Engineer: The surface this nanobody covers is a stretch of beta sheet bordered by loops and a little helix. It belongs to the ribonuclease P protein component from the Parcubacteria group.

The target sequence is: MLAKKYRLPVQIALKKRYRSLKSSYFSVKILPGDLEYSRFGVVISKKTAKKAVDRNRLKRIVYDLVGTKKDDISVGDYIISILPPAASLSKEALKTELLKLLT

The starting binder is: EVQLLESGGGEVQPGGSLRLSCAASGFTLSDASMSWYRQAPGKQREWVSVIDSGGNTYYAESVKGRFTISRDNAKNTLYLQMSSLRAEDTAVYYCAREWIDNDLFLSISWGQGTLVTVKP

Backbone model:
């Protein structure tokens, strides 16, 4: 579970310069943050999952993972995009692939 | 309407070079995060390179040092300069636009692809 203070206001953050991490499953934008802790925003395409409940499930898995692992990754502001191939991953594979990219 | 039209693919010998182009219409290319992907026969589509709206470039490890992504904003065209080509670079190459809308949904637009074949 990710507390509100760790939630990134994505629309504002998108106006900043960023560096990228990429895999077949995720596109991650890393922005310099002004805080001593990380903030996270998660976005997803309707093409990744047609039903809103499925999109929300995928987003929750990602938010829960980063909330649990935030002390293991570099401090910054993160925008995590869940790409369509990630919809075919199990919950555990999704977590594994994202951690590989973030660490 | 967003359209991405790739060109420049073809056959090349190992160690050779090709330049791929992607003509974009329906949006200003420099406002978007623009990527190249590739898909070899029987394999999943994989990311190759990205140029972000600020002009920063990033590459998959397998192509770093050999491929260069660039853009020409006046022509609204994205490029991929490929050098030191290897047999494993054989794939259909796709231009892609990533966009996050006001409702915070990710949208990805794809071109039709251009085939690059590196003969063994």
């Amino acid at each position: 579970m990710l507390a509100k203070k760790y939630r990134l206001p994505v629309q504002i953050a998108l106006k900043k310069r960023y560096r990228s991490l990429k895999s077949s499953y995720f596109s991650v934008k890393i922005l310099p943050g002004d805080l001593e802790y990380s903030r996270f925003g998660v976005v997803i395409s309707k093409k990744t999952a047609k039903k809103a409940v499925d999109r929300n499930r995928l987003k929750r898995i990602v938010y829960d993972l980063v909330g649990t692992k935030k002390d293991d990754i570099s401090v910054g502001d993160y925008i995590i995009s869940i790409l369509p191939p990630a919809a075919s991953l199990s919950k555990e594979a999704l977590k594994t692939e994202l951690l590989k990219l973030l660490t | 309407e967003v359209q991405l039209l790739e060109s420049g693919g073809g056959e090349v010998q190992p160690g050779g070079s090709l330049r791929l182009s992607c003509a974009a219409s329906g949006f200003t290319l420099s406002d978007a995060s623009m990527s190249w992907y590739r898909q070899a026969p029987g394999k999943q589509r994989e990311w190759v390179s990205v140029i972000d709206s600020g002009g920063n470039t990033y590459y998959a490890e397998s192509v770093k040092g050999r491929f260069t992504i660039s853009r020409d904003n006046a022509k609204n065209t994205l490029y991929l300069q490929m050098s030191s080509l290897r047999a494993e670079d054989t794939a259909v190459y796709y231009c892609a636009r990533e966009w996050i809308d006001n409702d915070l949904f990710l949208s990805i637009s794809w071109g039709q692809g251009t085939l690059v074949t590196v003969k063994p």

How do they meet?

Analyst: The binder's CDR2 lies along target residues Tyr18 to Ser20, while CDR3 reaches across the sheet to the loops beyond. Binder Tyr37, Trp47 and Glu98 converge on target Lys22. These structures, and every change in binding we discuss, are computed rather than measured.

Engineer: We'll compare each design with the best so far, the incumbent. Binder Asn102 in CDR3 only grazes target Gln11. Is the Asn102 to Ser variant worth pursuing?

Analyst: Not for binding, which is predicted to be about the same. Serine grazes Gln11 too, so probably neither small polar side chain contributes much. The starting design remains the incumbent.

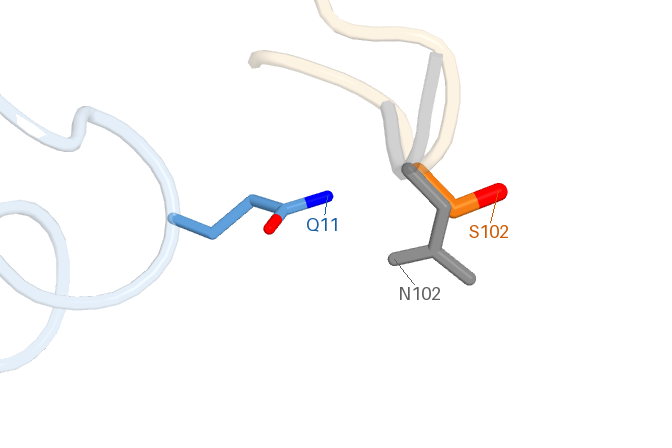
Binder Asn102 to Ser beside target Gln11, with the old side chain gray, the new one orange and the target blue. Here and below, any dashes link polar atoms that lie close in one sampled model; the text counts only contacts that most of the models share.

Engineer: In CDR2, binder Tyr58 rests against target Arg19 and Ser20. Does Tyr58 to Trp improve complementarity?

Analyst: No, predicted binding worsens, and the variant has no reliable placement from which to read contacts. The larger double ring may be hard to fit against this stretch of the target.

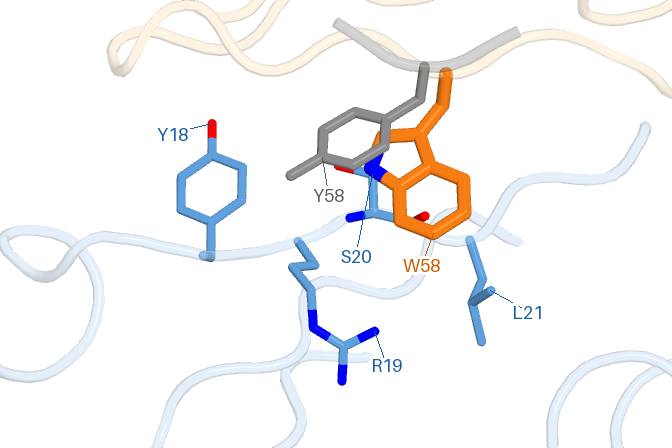
Binder Tyr58 to Trp, with target Tyr18, Arg19, Ser20 and Leu21.

Engineer: Binder Leu104 in CDR3 contacts Val10 and Gln11 in a target loop. Does Leu104 to Ile strengthen the binder's hold?

Analyst: No, modelled binding gets weaker, and the new contacts are uncertain. Isoleucine is just as large and also hydrophobic, but it branches nearer the backbone, so shape may matter here.

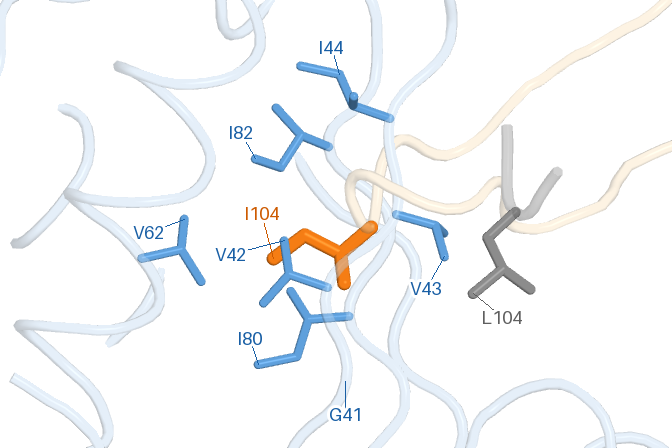
Binder Leu104 to Ile, overlaid on the earlier design's pose, with target residues including Val42, Val43 and Ile44.

Engineer: Back at binder Tyr58, against target Arg19 and Ser20, does Tyr58 to Leu tend to improve or spoil binding?

Analyst: It tends to improve it in the predictions, and this design becomes the incumbent. Leucine settles against Ser20 and Leu21 on a target strand. Elsewhere, binder Val50 gains contact with target Lys22, and binder Asp52 gains a hydrogen bond to target Ser20. A smaller, nonaromatic side chain plausibly lets CDR2 sit more snugly along the strand.

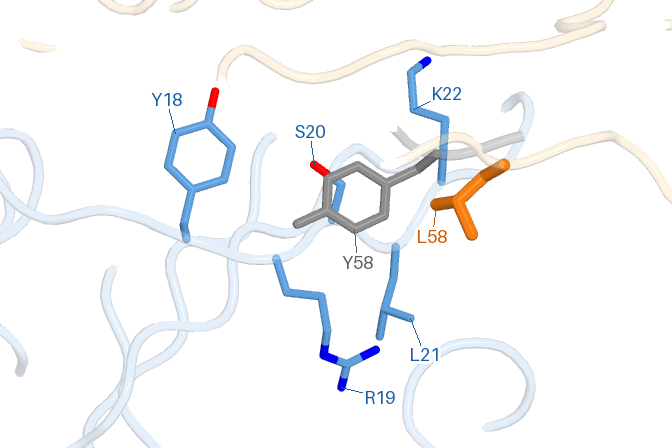
Binder Tyr58 to Leu, with target residues Tyr18 through Lys22.

Engineer: Binder Glu98 in CDR3 makes a salt bridge with target Lys22 and a hydrogen bond to target Ser27. Is Glu98 to Tyr worth pursuing?

Analyst: No, it is predicted to bind far worse, with no dependable bound arrangement. Tyrosine removes the negative charge paired with the lysine and adds a bulky ring, and either change could explain the loss.

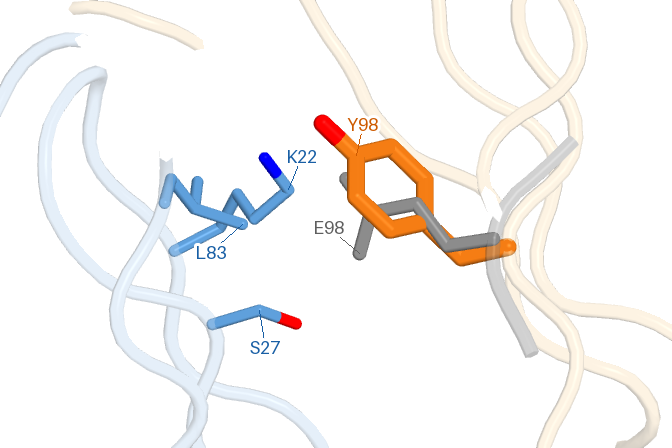
Binder Glu98 to Tyr, overlaid on the earlier design's pose, with target Lys22, Ser27 and Leu83.

Engineer: Binder Asn56 in CDR2 skims target Tyr18 and Arg19, while binder Ile100 in CDR3 sits against target Leu14 and Val43. Do Asn56 to Val and Ile100 to Arg together improve the fit?

Analyst: No, computed binding worsens sharply, and neither new side chain can be placed with confidence. I suspect the cost of putting a charge on a hydrophobic patch, but the effects of the two mutations can't be separated.

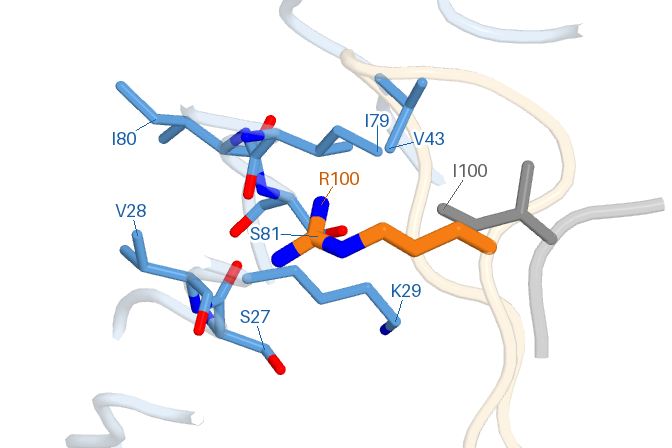
Binder Ile100 to Arg, overlaid on the earlier design's pose, with target residues including Lys29, Val43 and Ile79.

Engineer: Binder Gly54 in CDR2 only just reaches target Arg17. Does Gly54 to Arg strengthen the hold?

Analyst: No, binding is expected to be much weaker, and the geometry is unresolved. The two arginines might repel each other, or the binder loop might need a backbone shape that glycine adopts more easily.

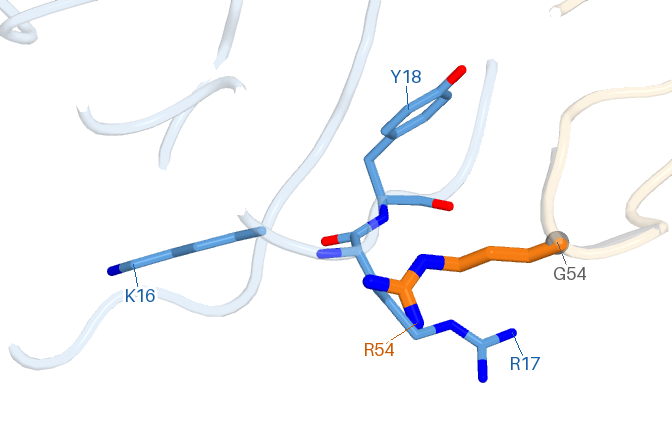
Binder Gly54 to Arg, overlaid on the earlier design's pose, with target Lys16, Arg17 and Tyr18.

Engineer: Binder Ser33 in CDR1 and Ser53 in CDR2 both brush target Tyr18. Could you tell me whether Ser33 to Arg with Ser53 to Arg improves or spoils binding?

Analyst: The pair is predicted to spoil it badly, leaving no trustworthy contacts. Two long, positive side chains may suit a surface rich in lysine and arginine poorly, though neither can be blamed individually.

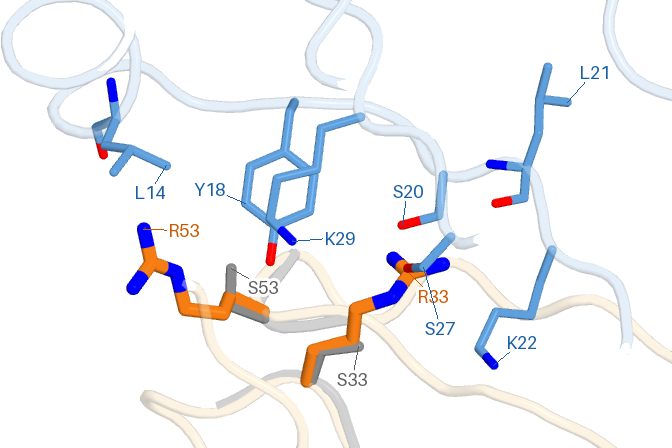
Binder Ser33 to Arg and Ser53 to Arg, overlaid on the earlier design's pose, with target residues including Tyr18, Lys22 and Lys29.

Engineer: Binder Asp52 hydrogen-bonds to target Ser20, and binder Leu58 lies on target Ser20 and Leu21. Is a design with Asp52 to Glu and Leu58 to Phe worth pursuing?

Analyst: No, its modelled binding is worse and its placement uncertain. Glutamate keeps the charge but could overreach the hydrogen bond, while phenylalanine could crowd the strand. Either or both may be responsible.

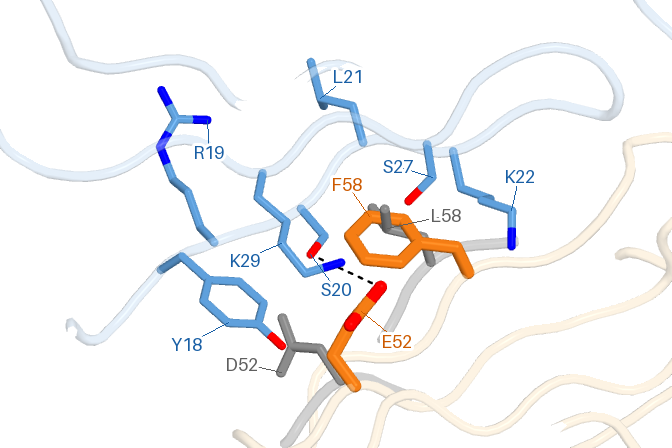
Binder Asp52 to Glu and Leu58 to Phe, with target residues including Tyr18, Ser20 and Leu21.

Engineer: Binder Ser53 has only that glancing contact with target Tyr18. Does Ser53 to Gly improve complementarity?

Analyst: No, predicted binding is essentially unchanged. Glycine brushes Tyr18 as well, suggesting that the serine side chain adds little in this design. The incumbent still carries only Tyr58 to Leu.

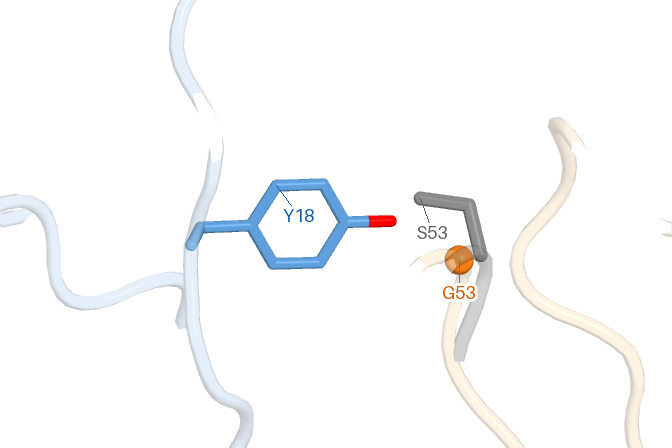
Binder Ser53 to Gly beside target Tyr18.

Engineer: Binder Phe105 in CDR3 leans on target Lys46 and Arg55. Does Phe105 to Gly strengthen the hold?

Analyst: No, computed binding gets much weaker, and no convincing pose emerges. Glycine offers no ring to lie against those long side chains, and it may also make CDR3 floppier.

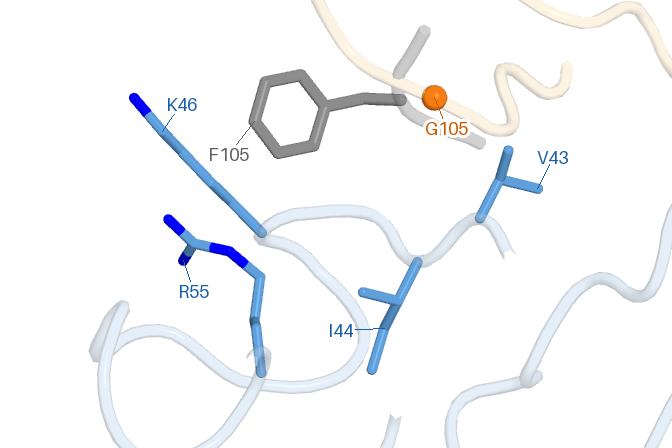
Binder Phe105 to Gly, with target Val43, Ile44, Lys46 and Arg55.

Engineer: At that same contact with target Lys46 and Arg55, does binder Phe105 to Leu tend to improve or spoil binding?

Analyst: It tends to spoil it in the predictions, though less than glycine does. Its contacts are unclear, but leucine's hydrophobic bulk may only partly replace a flat aromatic face.

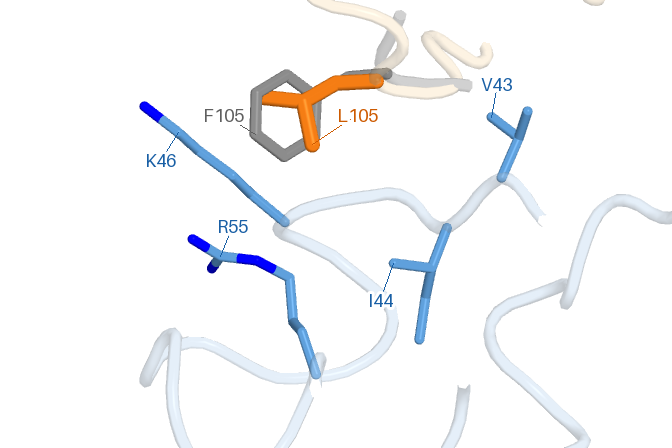
Binder Phe105 to Leu, with target Val43, Ile44, Lys46 and Arg55.

Engineer: Take binder Leu58 to Phe, where leucine meets target Ser20 and Leu21, with Phe105 to Ser, where the ring meets target Lys46 and Arg55. Is that worth pursuing?

Analyst: No, it is expected to bind far worse, and neither residue has a reliable position. Two separate contact patches change at once, so this design alone can't apportion the loss.

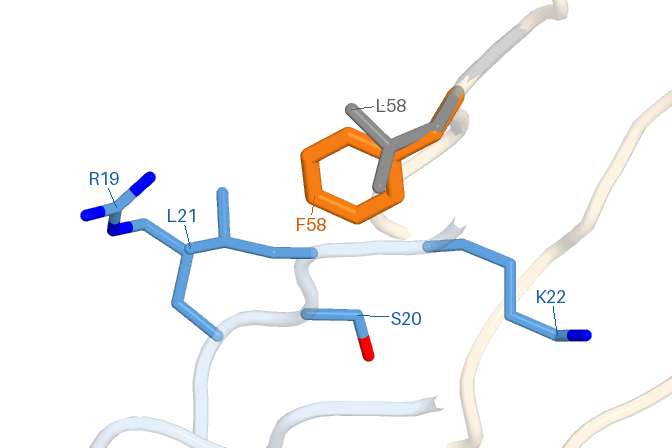
Binder Leu58 to Phe, overlaid on the earlier design's pose, with target residues Arg19 through Lys22.

Engineer: Does binder Phe105 to Ser alone improve the fit beside target Lys46 and Arg55?

Analyst: No, predicted binding worsens, again without a clear pose. Glycine, leucine and serine all fall short, which suggests the ring is useful. The loss is milder than in the double mutation, hinting that Phe58 adds a cost of its own.

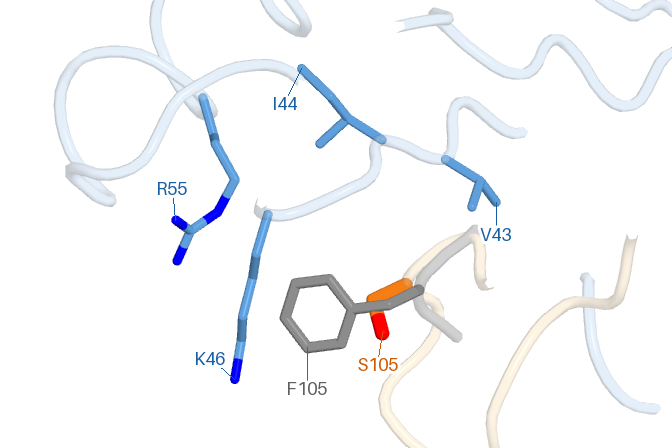
Binder Phe105 to Ser, with target Val43, Ile44, Lys46 and Arg55.

Engineer: Returning to CDR1, binder Ser33 lightly touches target Tyr18. Does Ser33 to Asp strengthen the hold?

Analyst: Yes, it strengthens modelled binding. Aspartate forms a hydrogen bond to target Tyr18 and a salt bridge with target Lys29 on the sheet. A short acidic side chain seems to supply a charge partner that serine cannot. The incumbent now carries Asp33 and Leu58.

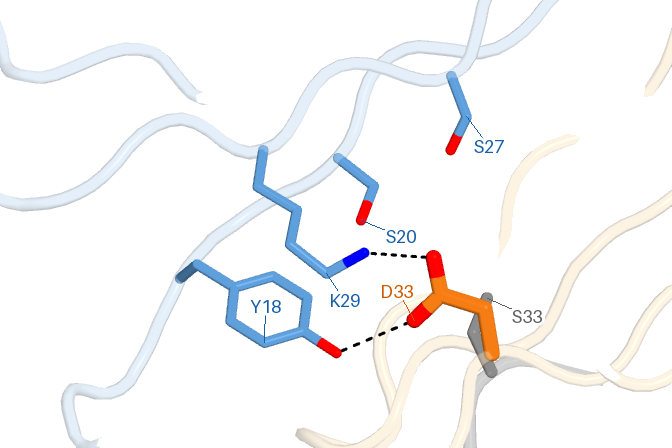
Binder Ser33 to Asp, with target Tyr18, Ser20, Ser27 and Lys29.

Engineer: In that incumbent, binder Leu58 still contacts target Ser20 and Leu21. Does Leu58 to Phe by itself improve or spoil binding?

Analyst: It spoils predicted binding severely. Phenylalanine keeps the Ser20 contact but loses Leu21, and binder Asp52 no longer rests on target Tyr18. Hydrogen bonds do appear from binder Ser35 to target Lys22 and from the backbone of binder Ile108 to target Lys47, but they apparently don't compensate. The ring probably fits this strand less well than leucine.

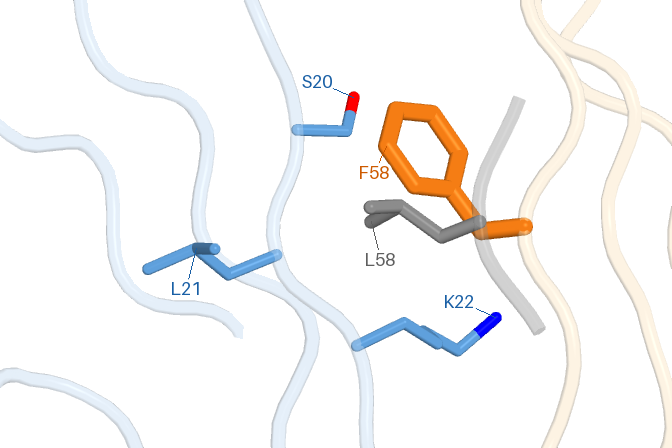
Binder Leu58 to Phe, with target Ser20, Leu21 and Lys22.

Engineer: Binder Asp103 in CDR3 has no lasting target contact. Is Asp103 to Pro worth pursuing together with Leu58 to Phe, at the contact with target Ser20 and Leu21?

Analyst: No, the pair is computed to bind far worse, and its contacts can't be trusted. Phe58 alone brings a large predicted loss, so this says little about the proline.

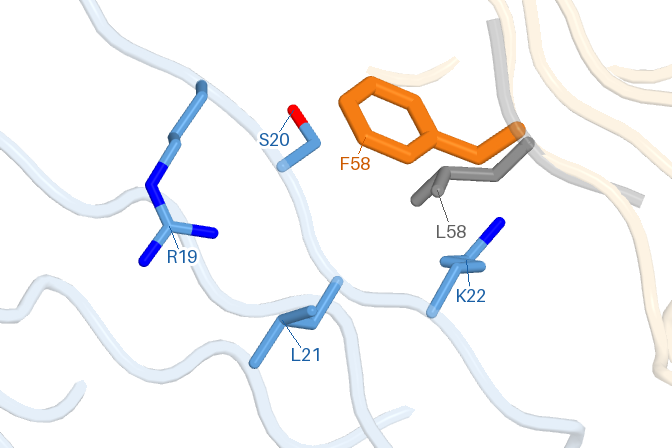
Binder Leu58 to Phe, with target Arg19, Ser20, Leu21 and Lys22.

Engineer: Neither Trp99 nor Asp103 in the binder's CDR3 touches the target consistently. Do Trp99 to Tyr and Asp103 to Pro together improve complementarity?

Analyst: Yes, predicted binding improves, and both are carried forward. Pro103 rests on target Val10, while Tyr99 makes no steady contact. Binder Ser35 gains a hydrogen bond to target Lys22, the backbone of binder Gly54 gains one to target Tyr18, and binder Ile100 now reaches target Lys29. Meanwhile, binder Asp33 loses its hydrogen bond to target Tyr18, and binder Phe105 leaves target Lys46 and Arg55.

Proline may stiffen CDR3 in a useful shape, but the tyrosine could also reshape the loop, so the credit belongs to the pair.

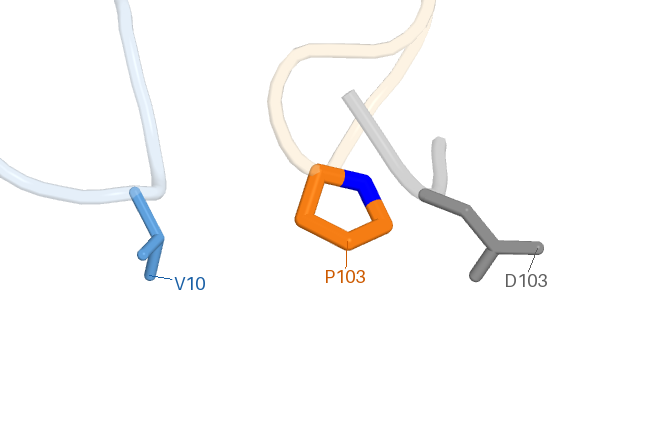
Binder Asp103 to Pro beside target Val10, with the old binder overlaid on the new pose.

Engineer: Which design is best overall?

Analyst: The one carrying Ser33 to Asp, Tyr58 to Leu, Trp99 to Tyr and Asp103 to Pro. It is predicted to bind far better than the start, with moderate confidence in the modelled interface.

Its sequence is: EVQLLESGGGEVQPGGSLRLSCAASGFTLSDADMSWYRQAPGKQREWVSVIDSGGNTLYAESVKGRFTISRDNAKNTLYLQMSSLRAEDTAVYYCAREYIDNPLFLSISWGQGTLVTVKP

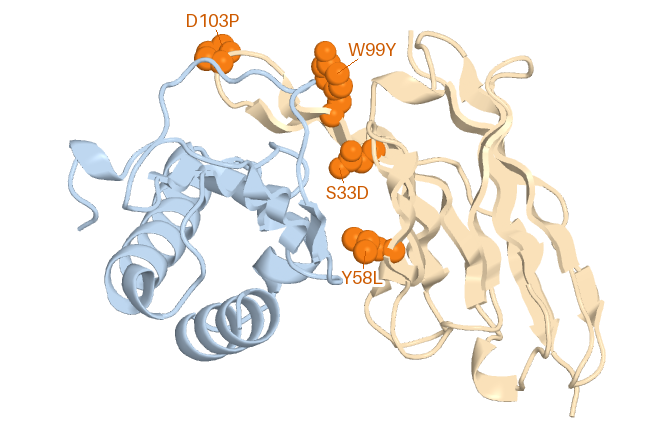
The whole final complex, with the target pale blue, the binder pale orange and the side chains that differ from the start as orange spheres.

Engineer: So what does this target want from a binder?

Analyst: The predictions favor acidic side chains facing the lysines on its sheet: binder Asp33 for target Lys29, and binder Glu98 for target Lys22. Binder Ser35 and Tyr37 add hydrogen bonds to Lys22, and binder Trp47 and Val50 lie against it. In CDR2, they favor leucine at 58 over tyrosine, tryptophan or phenylalanine, with Asp52 bonding to target Ser20 and small residues at 53 and 54 beside target Tyr18.

In CDR3, the favored contacts are largely hydrophobic. Binder Ile100, Leu104 and Leu106 gather around target Val43, and binder Pro103, favored together with Tyr99, meets target Val10. Phenylalanine is preferred at binder position 105 wherever it is compared, although it loses its contacts in the final design, so its role there is uncertain.

The predictions argue against an aromatic ring at binder position 58, trading Glu98 for tyrosine, and even the modest change from Leu104 to Ile. They also discourage adding arginine near this positively charged surface: every design that does so fares far worse, although only Gly54 to Arg shows that on its own.